Target, a type II toxin-antitoxin system HicA family toxin from Bacteroidota: MSPLDGKETLKNLCGKGFKEAPNKSKDHKWIEFWHDGKLTRCRTKFSHNNQEINDYLIREMSRQINLNKKEFVAFAKCTLSQPQYVAILKEKSLV

Starting nanobody (VHH): QVQLQESGGGLVQAGGSLRLSCAASGNTSSIRLLGWYRQAPGKEREFVAAIFRSGRTAYADSVKGRFTISRDNAKNTVYLQMNSLKPEDTAVYYCASPVDGYWGQGTQVTVSS

Folding the sequences together gives this model.
């Protein structure tokens, strides 16, 4: 699986309902999914230096936002939309 | 491997209706999420509607209330009922499972004013 660009992935997720958390750690920046004005439990972290997202990170980040690896890659590349992501979360009763 | 074949496109006047069909063949049991995407000339491909194996649906805001996605599991076919069509709905419509990398060839929908 080809690595994902860290900067582009961050931009794309934030365009689909994720927001950077207000309290940033020195090591990572966290983004959190908001739906209907409510903070969800779906959140993941990015390195501050825009590290490429390799297969290991894809596995960890997908789990954190409740997607499988293929869904995460599609979401990062904008072929899976925010309405589709919301529908997946509703299937899992997370929103 | 899965093959997706769209049909039902055509020319229709604004305010009219059209129903697209997407027949799936091959290893279709592996597809969890099947949907419709569209691309107008000079624009990026955009999400329209999707249906999950569970029957749950999702719609782009621009088509919500006008388009209805449904499926017939016995025929491995997904339908897009498009009502109250507008000229801005003019596009090539693709049936796809992007998560699994499957795309149909597209069917043209043209809405005249």
């Amino acid at each position: 699986m080809s690595p994902l660009d860290g900067k582009e992935t961050l931009k794309n997720l934030c365009g689909k309902g994720f927001k950077e958390a207000p309290n940033k750690s020195k090591d990572h920046k966290w983004i959190e999914f908001w739906h209907d004005g409510k903070l969800t439990r779906c959140r993941t972290k990015f390195s501050h230096n825009n590290q490429e997202i390799n297969d290991y990170l894809i596995r960890e980040m997908s789990r954190q936002i409740n997607l499988n690896k293929k869904e995460f890659v599609a979401f990062a590349k904008c072929t899976l939309s925010q309405p589709q992501y919301v529908a997946i979360l509703k299937e899992k009763s997370l929103v | 491997q899965v093959q997706l074949q769209e049909s039902g496109g055509g020319l229709v006047q604004a305010g009219g209706s059209l129903r697209l069909s997407c027949a799936a063949s091959g290893n279709t049991s592996s597809i969890r999420l099947l949907g419709w995407y569209r691309q107008a000339p000079g624009k990026e491909r955009e999400f329209v509607a999707a249906i999950f194996r569970s029957g749950r649906t999702a719609y782009a805001d621009s088509v919500k209330g006008r388009f209805t996605i449904s499926r017939d599991n016995a025929k491995n076919t997904v339908y897009l009922q498009m009502n109250s069509l507008k000229p801005e709905d003019t596009a090539v419509y693709y049936c796809a499972s992007p998560v699994d990398g499957y795309w149909g060839q597209g069917t043209q929908v043209t809405v005249s004013s």

The site lay on the target's helical stretches around K70–A74 and P83–E91, with loop residues T79–S81 between them. Numbering is sequential along each chain and follows no antibody scheme. All structures and statements about binding reflect computed predictions of the interface, with no experiment behind them.

In the starting model, the binder's framework Y37 hydrogen-bonded to target Q84 and the backbone of T79, while framework F47 lay against target S81, P83 and Q84. CDR2 ran along the target helix from P83 to E91. In CDR1, R32 formed a salt bridge with target E71, and in CDR3, V99 rested on target K70 and E71. Each mutant was built on the incumbent, the best design up to that point.

The first mutant carried R56→D in CDR2. So, this mutant versus the incumbent: it was predicted to bind far more weakly. The arginine had lain across target A87, K90 and E91, forming a salt bridge with E91. With aspartate, no reliable complex emerged. A short, negative side chain probably both gave up the packing and repelled the glutamate.

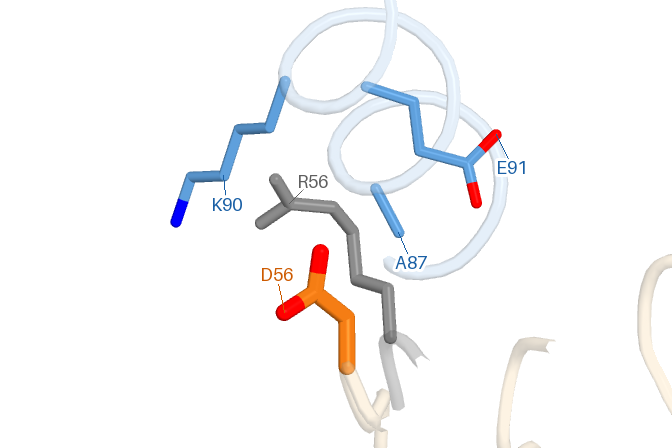
R56→D beside target A87, K90 and E91, with the old side chain in gray, the new one in orange and target residues in blue. These views use one predicted model apiece and draw its polar contacts as dashes; only those that persist from model to model count as bonds in the text.

Taken alone, S54→R in CDR2 gave a mutant predicted to bind about as tightly as the incumbent. The serine's hydrogen bond to target E91 gave way to a glancing contact, with no salt bridge despite the opposite charges. Elsewhere, binder L33 gained contact with target Q84. Serine was retained.

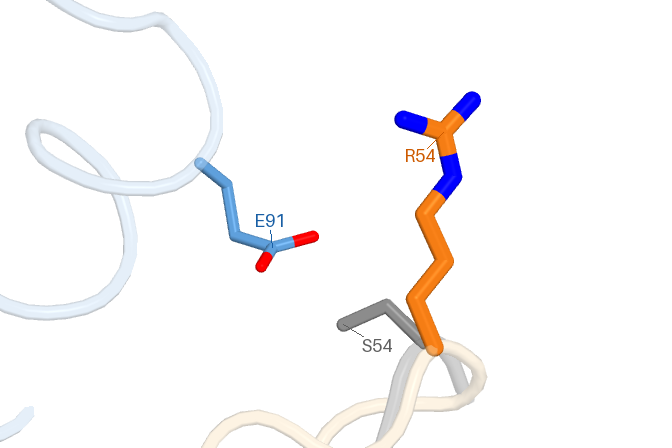
S54→R shown with target E91.

After P98→Y in CDR3, the predicted affinity for the target was far lower. Proline had only grazed target T79, yet the tyrosine mutant could not be placed with confidence. So small a lost contact did not explain the drop; the ring may have been too bulky, or the loop may have changed shape.

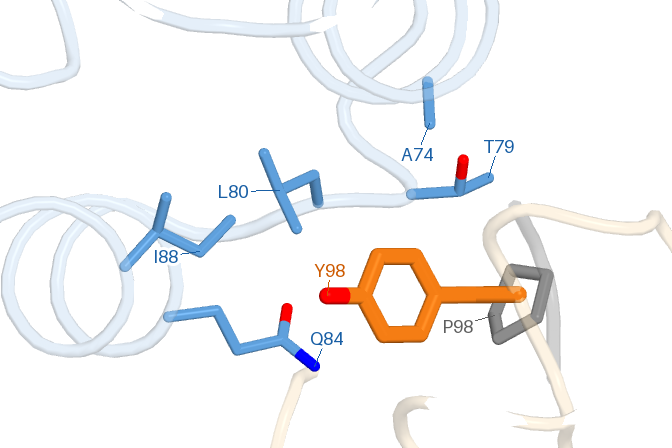
P98→Y among target A74, T79, L80, Q84 and I88.

For F52→Q in CDR2, expected binding was much weaker than the incumbent's. Phenylalanine had covered target A87 and I88, a nonpolar patch on the helix, and the glutamine mutant had no dependable binding geometry. A polar amide was probably a poor partner for these hydrocarbon side chains.

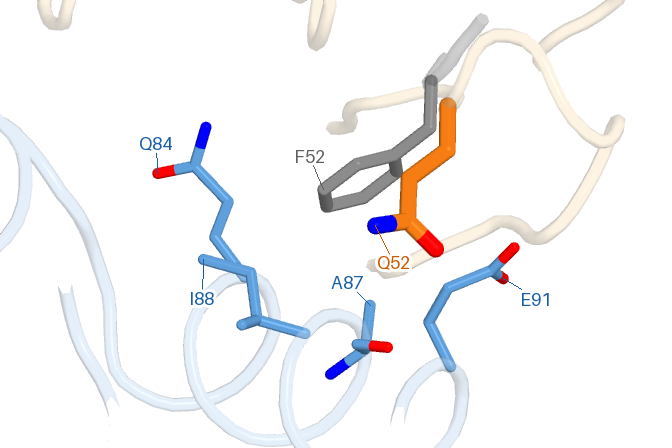
F52→Q with target Q84, A87, I88 and E91.

Our calculations indicated that S54→K was roughly neutral toward complex formation. Like arginine, lysine lost the hydrogen bond and merely brushed target E91, while binder P98 settled against target T79. Placing a positive charge near the glutamate was evidently not enough to make an ion pair. The starting design remained the incumbent.

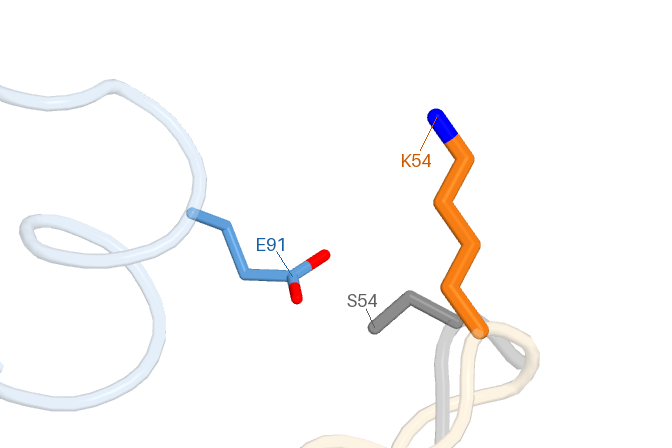
S54→K shown with target E91.

When the binder took on F52→L, its predicted engagement with the target was enhanced, and this mutant became the incumbent. Leucine kept the contacts with target A87 and I88 and also reached E91. Its neighbors changed partners too. Binder R32 gained contact with target I88 and a salt bridge to E91, though it came close to the like charge of K92, and binder R56 lost both its packing and its salt bridge with E91. Leucine apparently supplied the nonpolar surface in a shape that suited the site better than the ring did.

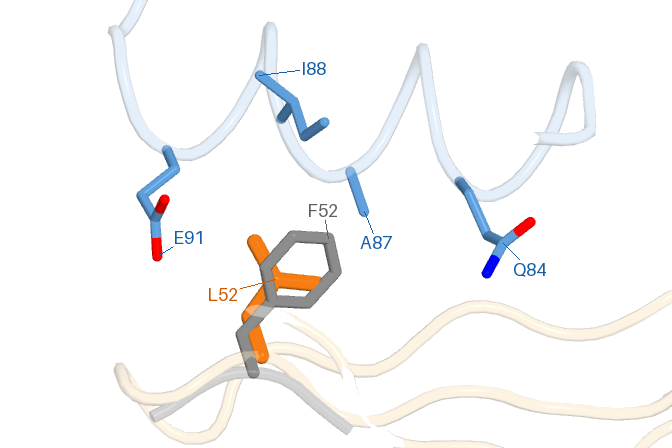
F52→L with target Q84, A87, I88 and E91.

Next came R56→I. Versus the incumbent, this mutant was predicted to bind tighter, and it was carried forward. By now the arginine lay against only target A87 and K90, so there was no salt bridge to forfeit. Isoleucine kept those contacts and added E91, although binder P98 drew away from target T79. A compact hydrophobic side chain plausibly suited the alanine and the aliphatic stems of the lysine and glutamate.

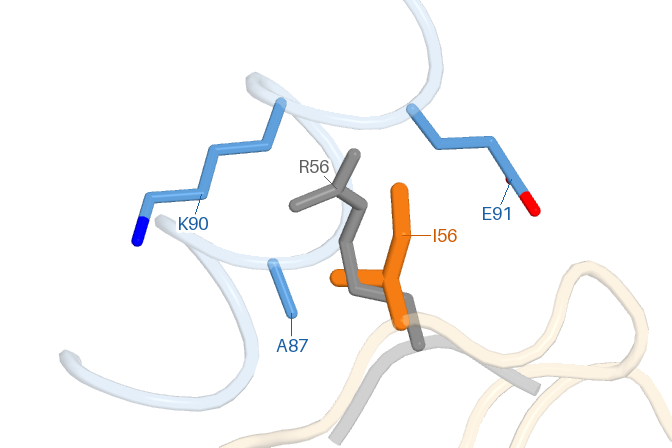
R56→I beside target A87, K90 and E91.

On its own, L52→N left the binder much less tightly bound than the incumbent in the prediction. Leucine's packing against target A87, I88 and E91 shrank to a faint touch on E91. Binder R32 and L33 both lost target I88, and binder S54 lost its hydrogen bond to E91. Asparagine is close to leucine in size, which pointed to polarity as the likely problem.

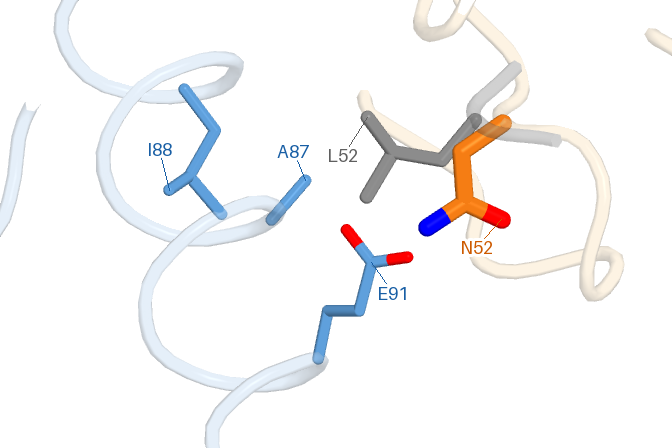
L52→N with target A87, I88 and E91.

After L52→D, the computed affinity was far lower. Where leucine had fitted against target A87, I88 and E91, aspartate yielded no trustworthy complex. It would presumably have put a charge on the nonpolar patch, next to the like charge of E91. This agreed with the glutamine and asparagine results, and leucine stayed.

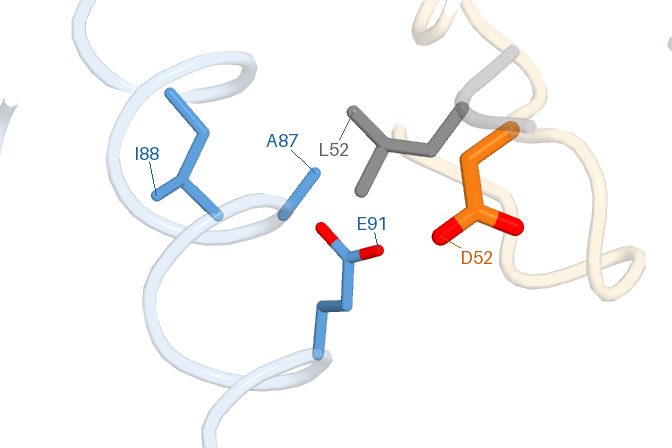
L52→D with target A87, I88 and E91.

For R32→G/I56→P/Y59→G, spanning CDR1 and CDR2, binding was expected to be far weaker than the incumbent's. Glycine at 32 gave up the salt bridges to target E71 and E91 and the contact with I88, which binder L33 also lost. Proline at 56 kept target E91 but left A87 and K90. Position 59 skimmed target P83 both before and after. Lost packing and altered backbone flexibility may both have contributed, but the blame could not be assigned to any one mutation.

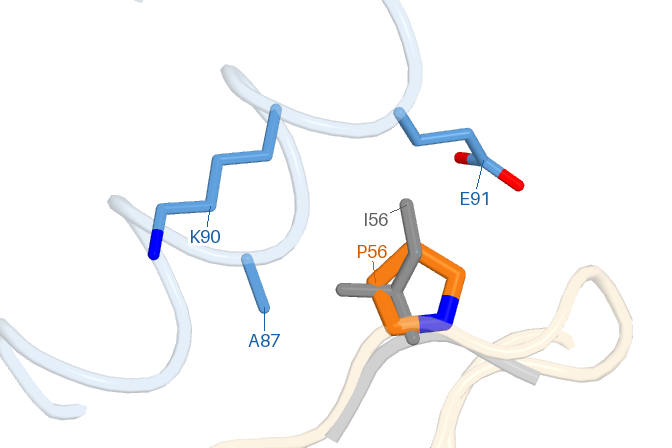
I56→P beside target A87, K90 and E91.

The calculations indicated that Y59→F in CDR2 was about neutral toward complex formation. Either ring made only marginal contact with target P83, so the tyrosine hydroxyl seemed to add little at the interface. Binder P98 regained its contact with target T79 without an evident benefit, and the mutation was not kept.

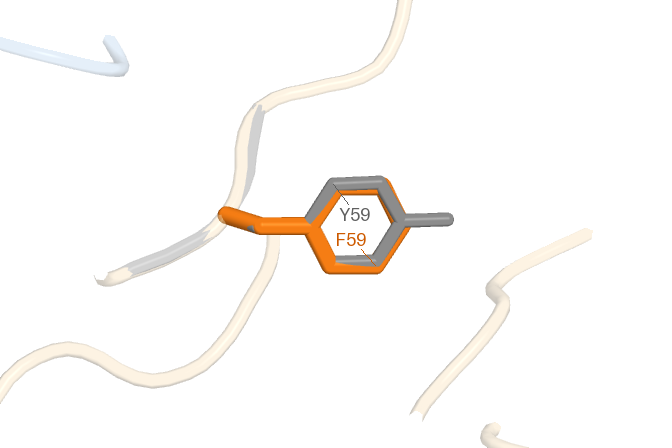
Y59→F, with no target residue near enough to be drawn.

With T28→I in CDR1, the binder's engagement with the target was predicted to be preserved. Neither threonine nor isoleucine made a lasting contact with the target, so the added hydrophobic surface presumably had nothing to cover. The incumbent was unchanged.

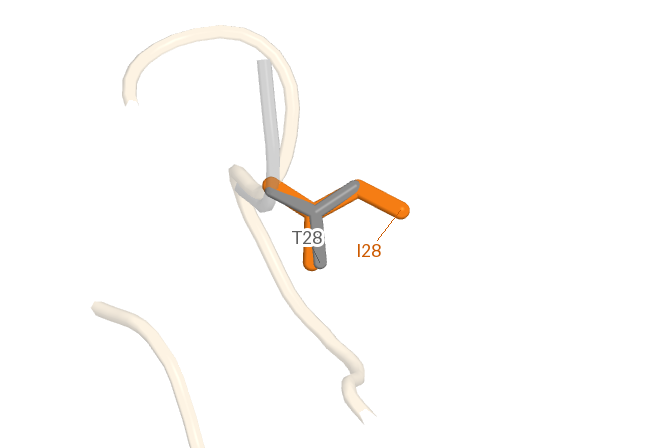
T28→I, with no target residue near enough to be drawn.

Then R32→K/L52→F/Y59→N versus the incumbent: the mutant was modelled as binding more weakly. Lysine at 32 kept the salt bridge to target E71 but lost E91 and I88, while also escaping the like charge of K92. Phenylalanine at 52 met the same target residues as leucine, and asparagine at 59 still only grazed P83. Binder A58 gained target Q84 as binder A50 lost it, and binder S54 no longer pressed against E91. The decline was consistent with the earlier preference for leucine at 52, though this mutant did not isolate that effect.

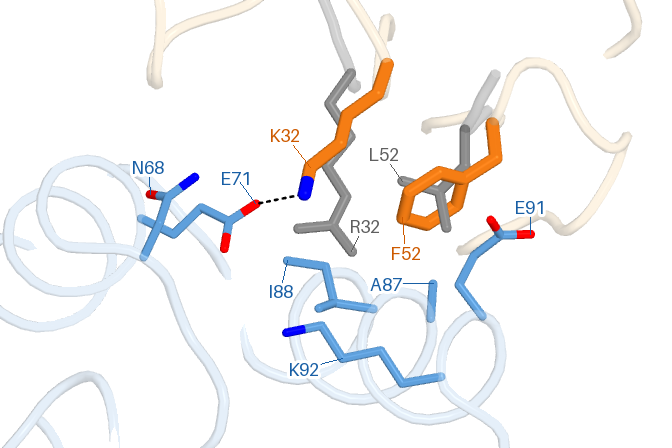
L52→F and R32→K with target N68, E71, A87, I88, E91 and K92.

Taken as a set, R32→K/L33→M/L34→M in CDR1 gave a mutant predicted to bind more tightly than the incumbent, and all three mutations were carried forward. Lysine at 32 only brushed target N68, giving up arginine's salt bridges to E71 and E91, its contact with I88 and its proximity to K92. Methionine at 33 kept leucine's contacts with target Q84 and I88 and extended to L80. Position 34 had no stable target contact in either form. The longer, flexible side chain at 33 was a plausible source of the gain, as was relief of repulsion from K92, but neither was tested separately.

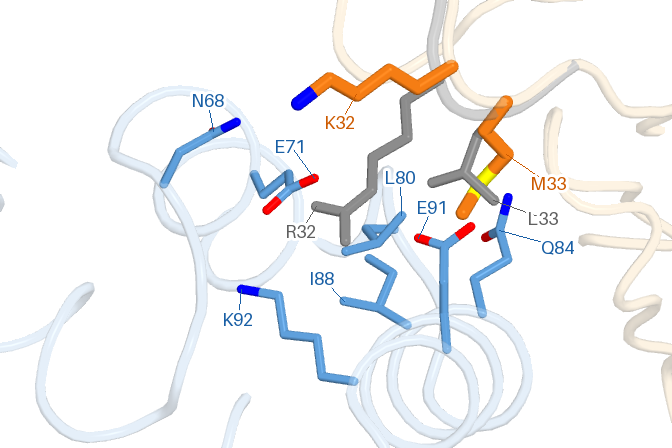
L33→M and R32→K with target N68, E71, L80, Q84, I88, E91 and K92.

After P98→T, the predicted affinity was about the same. Proline had been in slight contact with target T79 and Q84, whereas threonine sat against T79 and hydrogen-bonded to its backbone. The new bond may have only repaid the cost of desolvating a hydroxyl or loosening the loop. Position 98 thus tolerated a small replacement, but proline was retained.

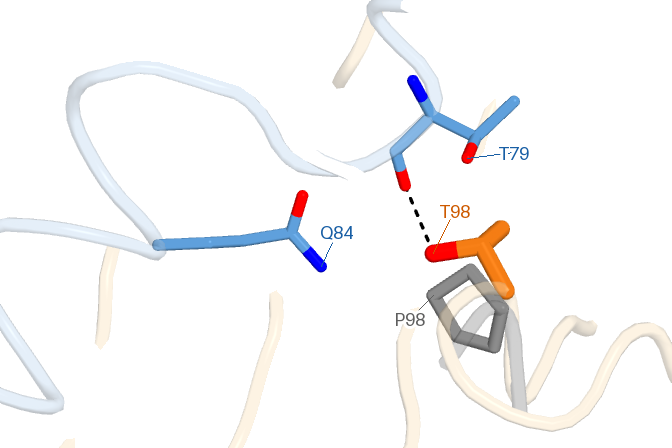
P98→T with target T79 and Q84.

For S54→I, expected binding was on par with the incumbent's. Serine had both touched target E91 and hydrogen-bonded to it, and isoleucine kept only the packing. Together with the arginine and lysine mutants, this suggested that the hydrogen bond was dispensable. The mutation was not adopted.

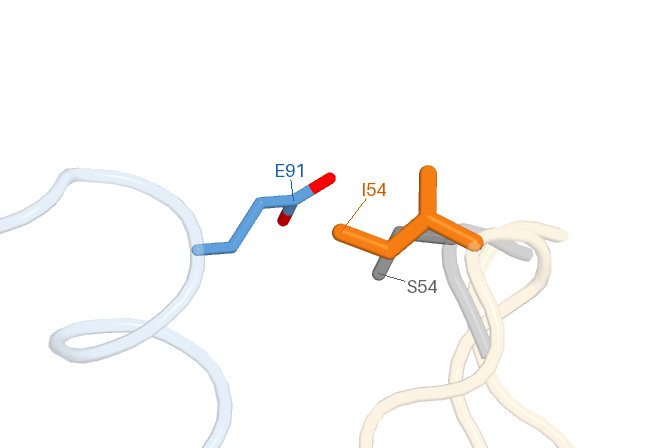
S54→I shown with target E91.

Our calculations indicated that L52→F/S54→G/P98→I strongly disfavored complex formation. Phenylalanine at 52 contacted target I88 as well as A87 and E91, the residues leucine covered in this incumbent, while binder M33 lost I88. Glycine at 54 lost its hold on target E91 altogether, and isoleucine at 98 gained packing against T79 and L80. The ring may have displaced M33, and glycine may have loosened CDR2, but the three effects could not be separated.

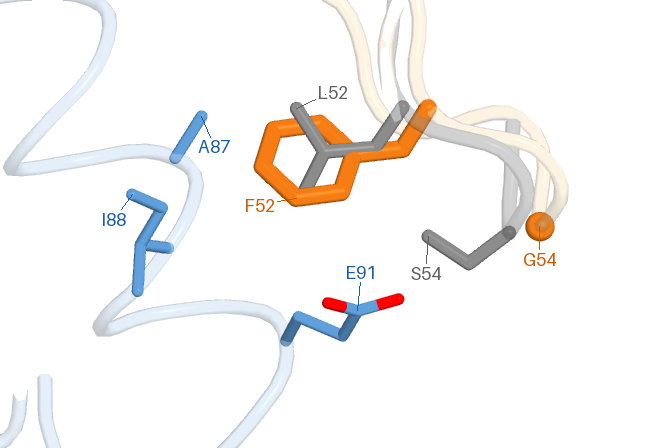
L52→F and S54→G with target A87, I88 and E91.

When the binder took on S54→T, its modelled engagement with the target was preserved. Threonine reproduced serine's hydrogen bond and packing with target E91, and its extra methyl group brought no apparent advantage. Serine stayed.

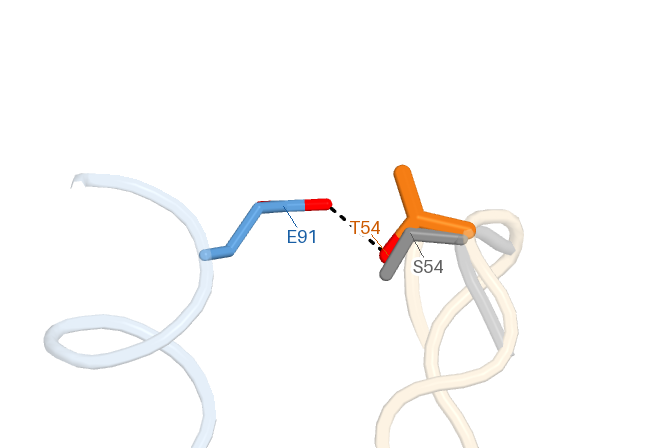
S54→T shown with target E91.

The best design overall carried R32→K/L33→M/L34→M/F52→L/R56→I. It was predicted to bind far better than the starting nanobody, and its interface was modelled with confidence.

Final sequence: QVQLQESGGGLVQAGGSLRLSCAASGNTSSIKMMGWYRQAPGKEREFVAAILRSGITAYADSVKGRFTISRDNAKNTVYLQMNSLKPEDTAVYYCASPVDGYWGQGTQVTVSS

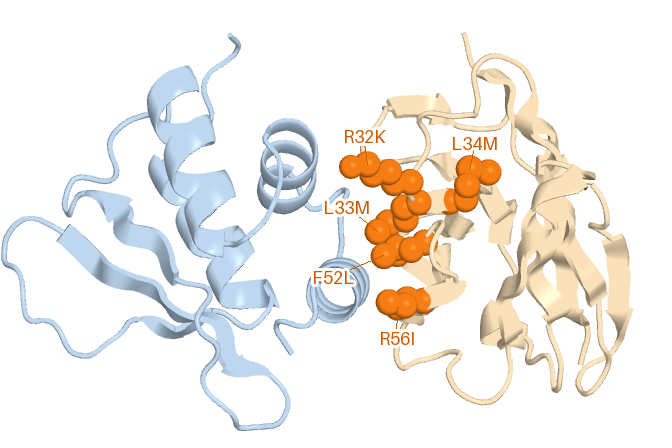
The whole final complex, with the target in pale blue, the binder in pale orange and the side chains that differ from the start as orange spheres.

Overall, the predictions favored a binder that covered the target's P83–E91 helix and neighboring L80 with aliphatic side chains. Binder L52 lay on target A87 and E91, I56 on A87, K90 and E91, and M33 on L80, Q84 and I88, although methionine was only ever introduced together with K32 and M34. Around them, binder Y37 hydrogen-bonded to target T79 and Q84, F47 covered S81, P83 and Q84, and A50 and A58 met Q84 and P83, respectively. In CDR3, V99 rested on target K70 and E71, and D100 formed a salt bridge with K70. These surrounding residues were never varied, so their best side chains remained unknown.

The clearest predicted preferences were leucine over phenylalanine at binder position 52 and, with that leucine in place, isoleucine over arginine at 56. Position 54 accepted hydroxyl-bearing, basic and aliphatic side chains without gain, and T28→I, Y59→F and P98→T made little difference. The predictions argued against polar or acidic residues at 52, aspartate at 56 and tyrosine at 98, and against the combinations that put glycine or proline into CDR1 and CDR2. They favored well-fitted nonpolar packing more consistently than added polar contacts, and the best design did without the salt bridges that binder R32 and R56 had made at the start.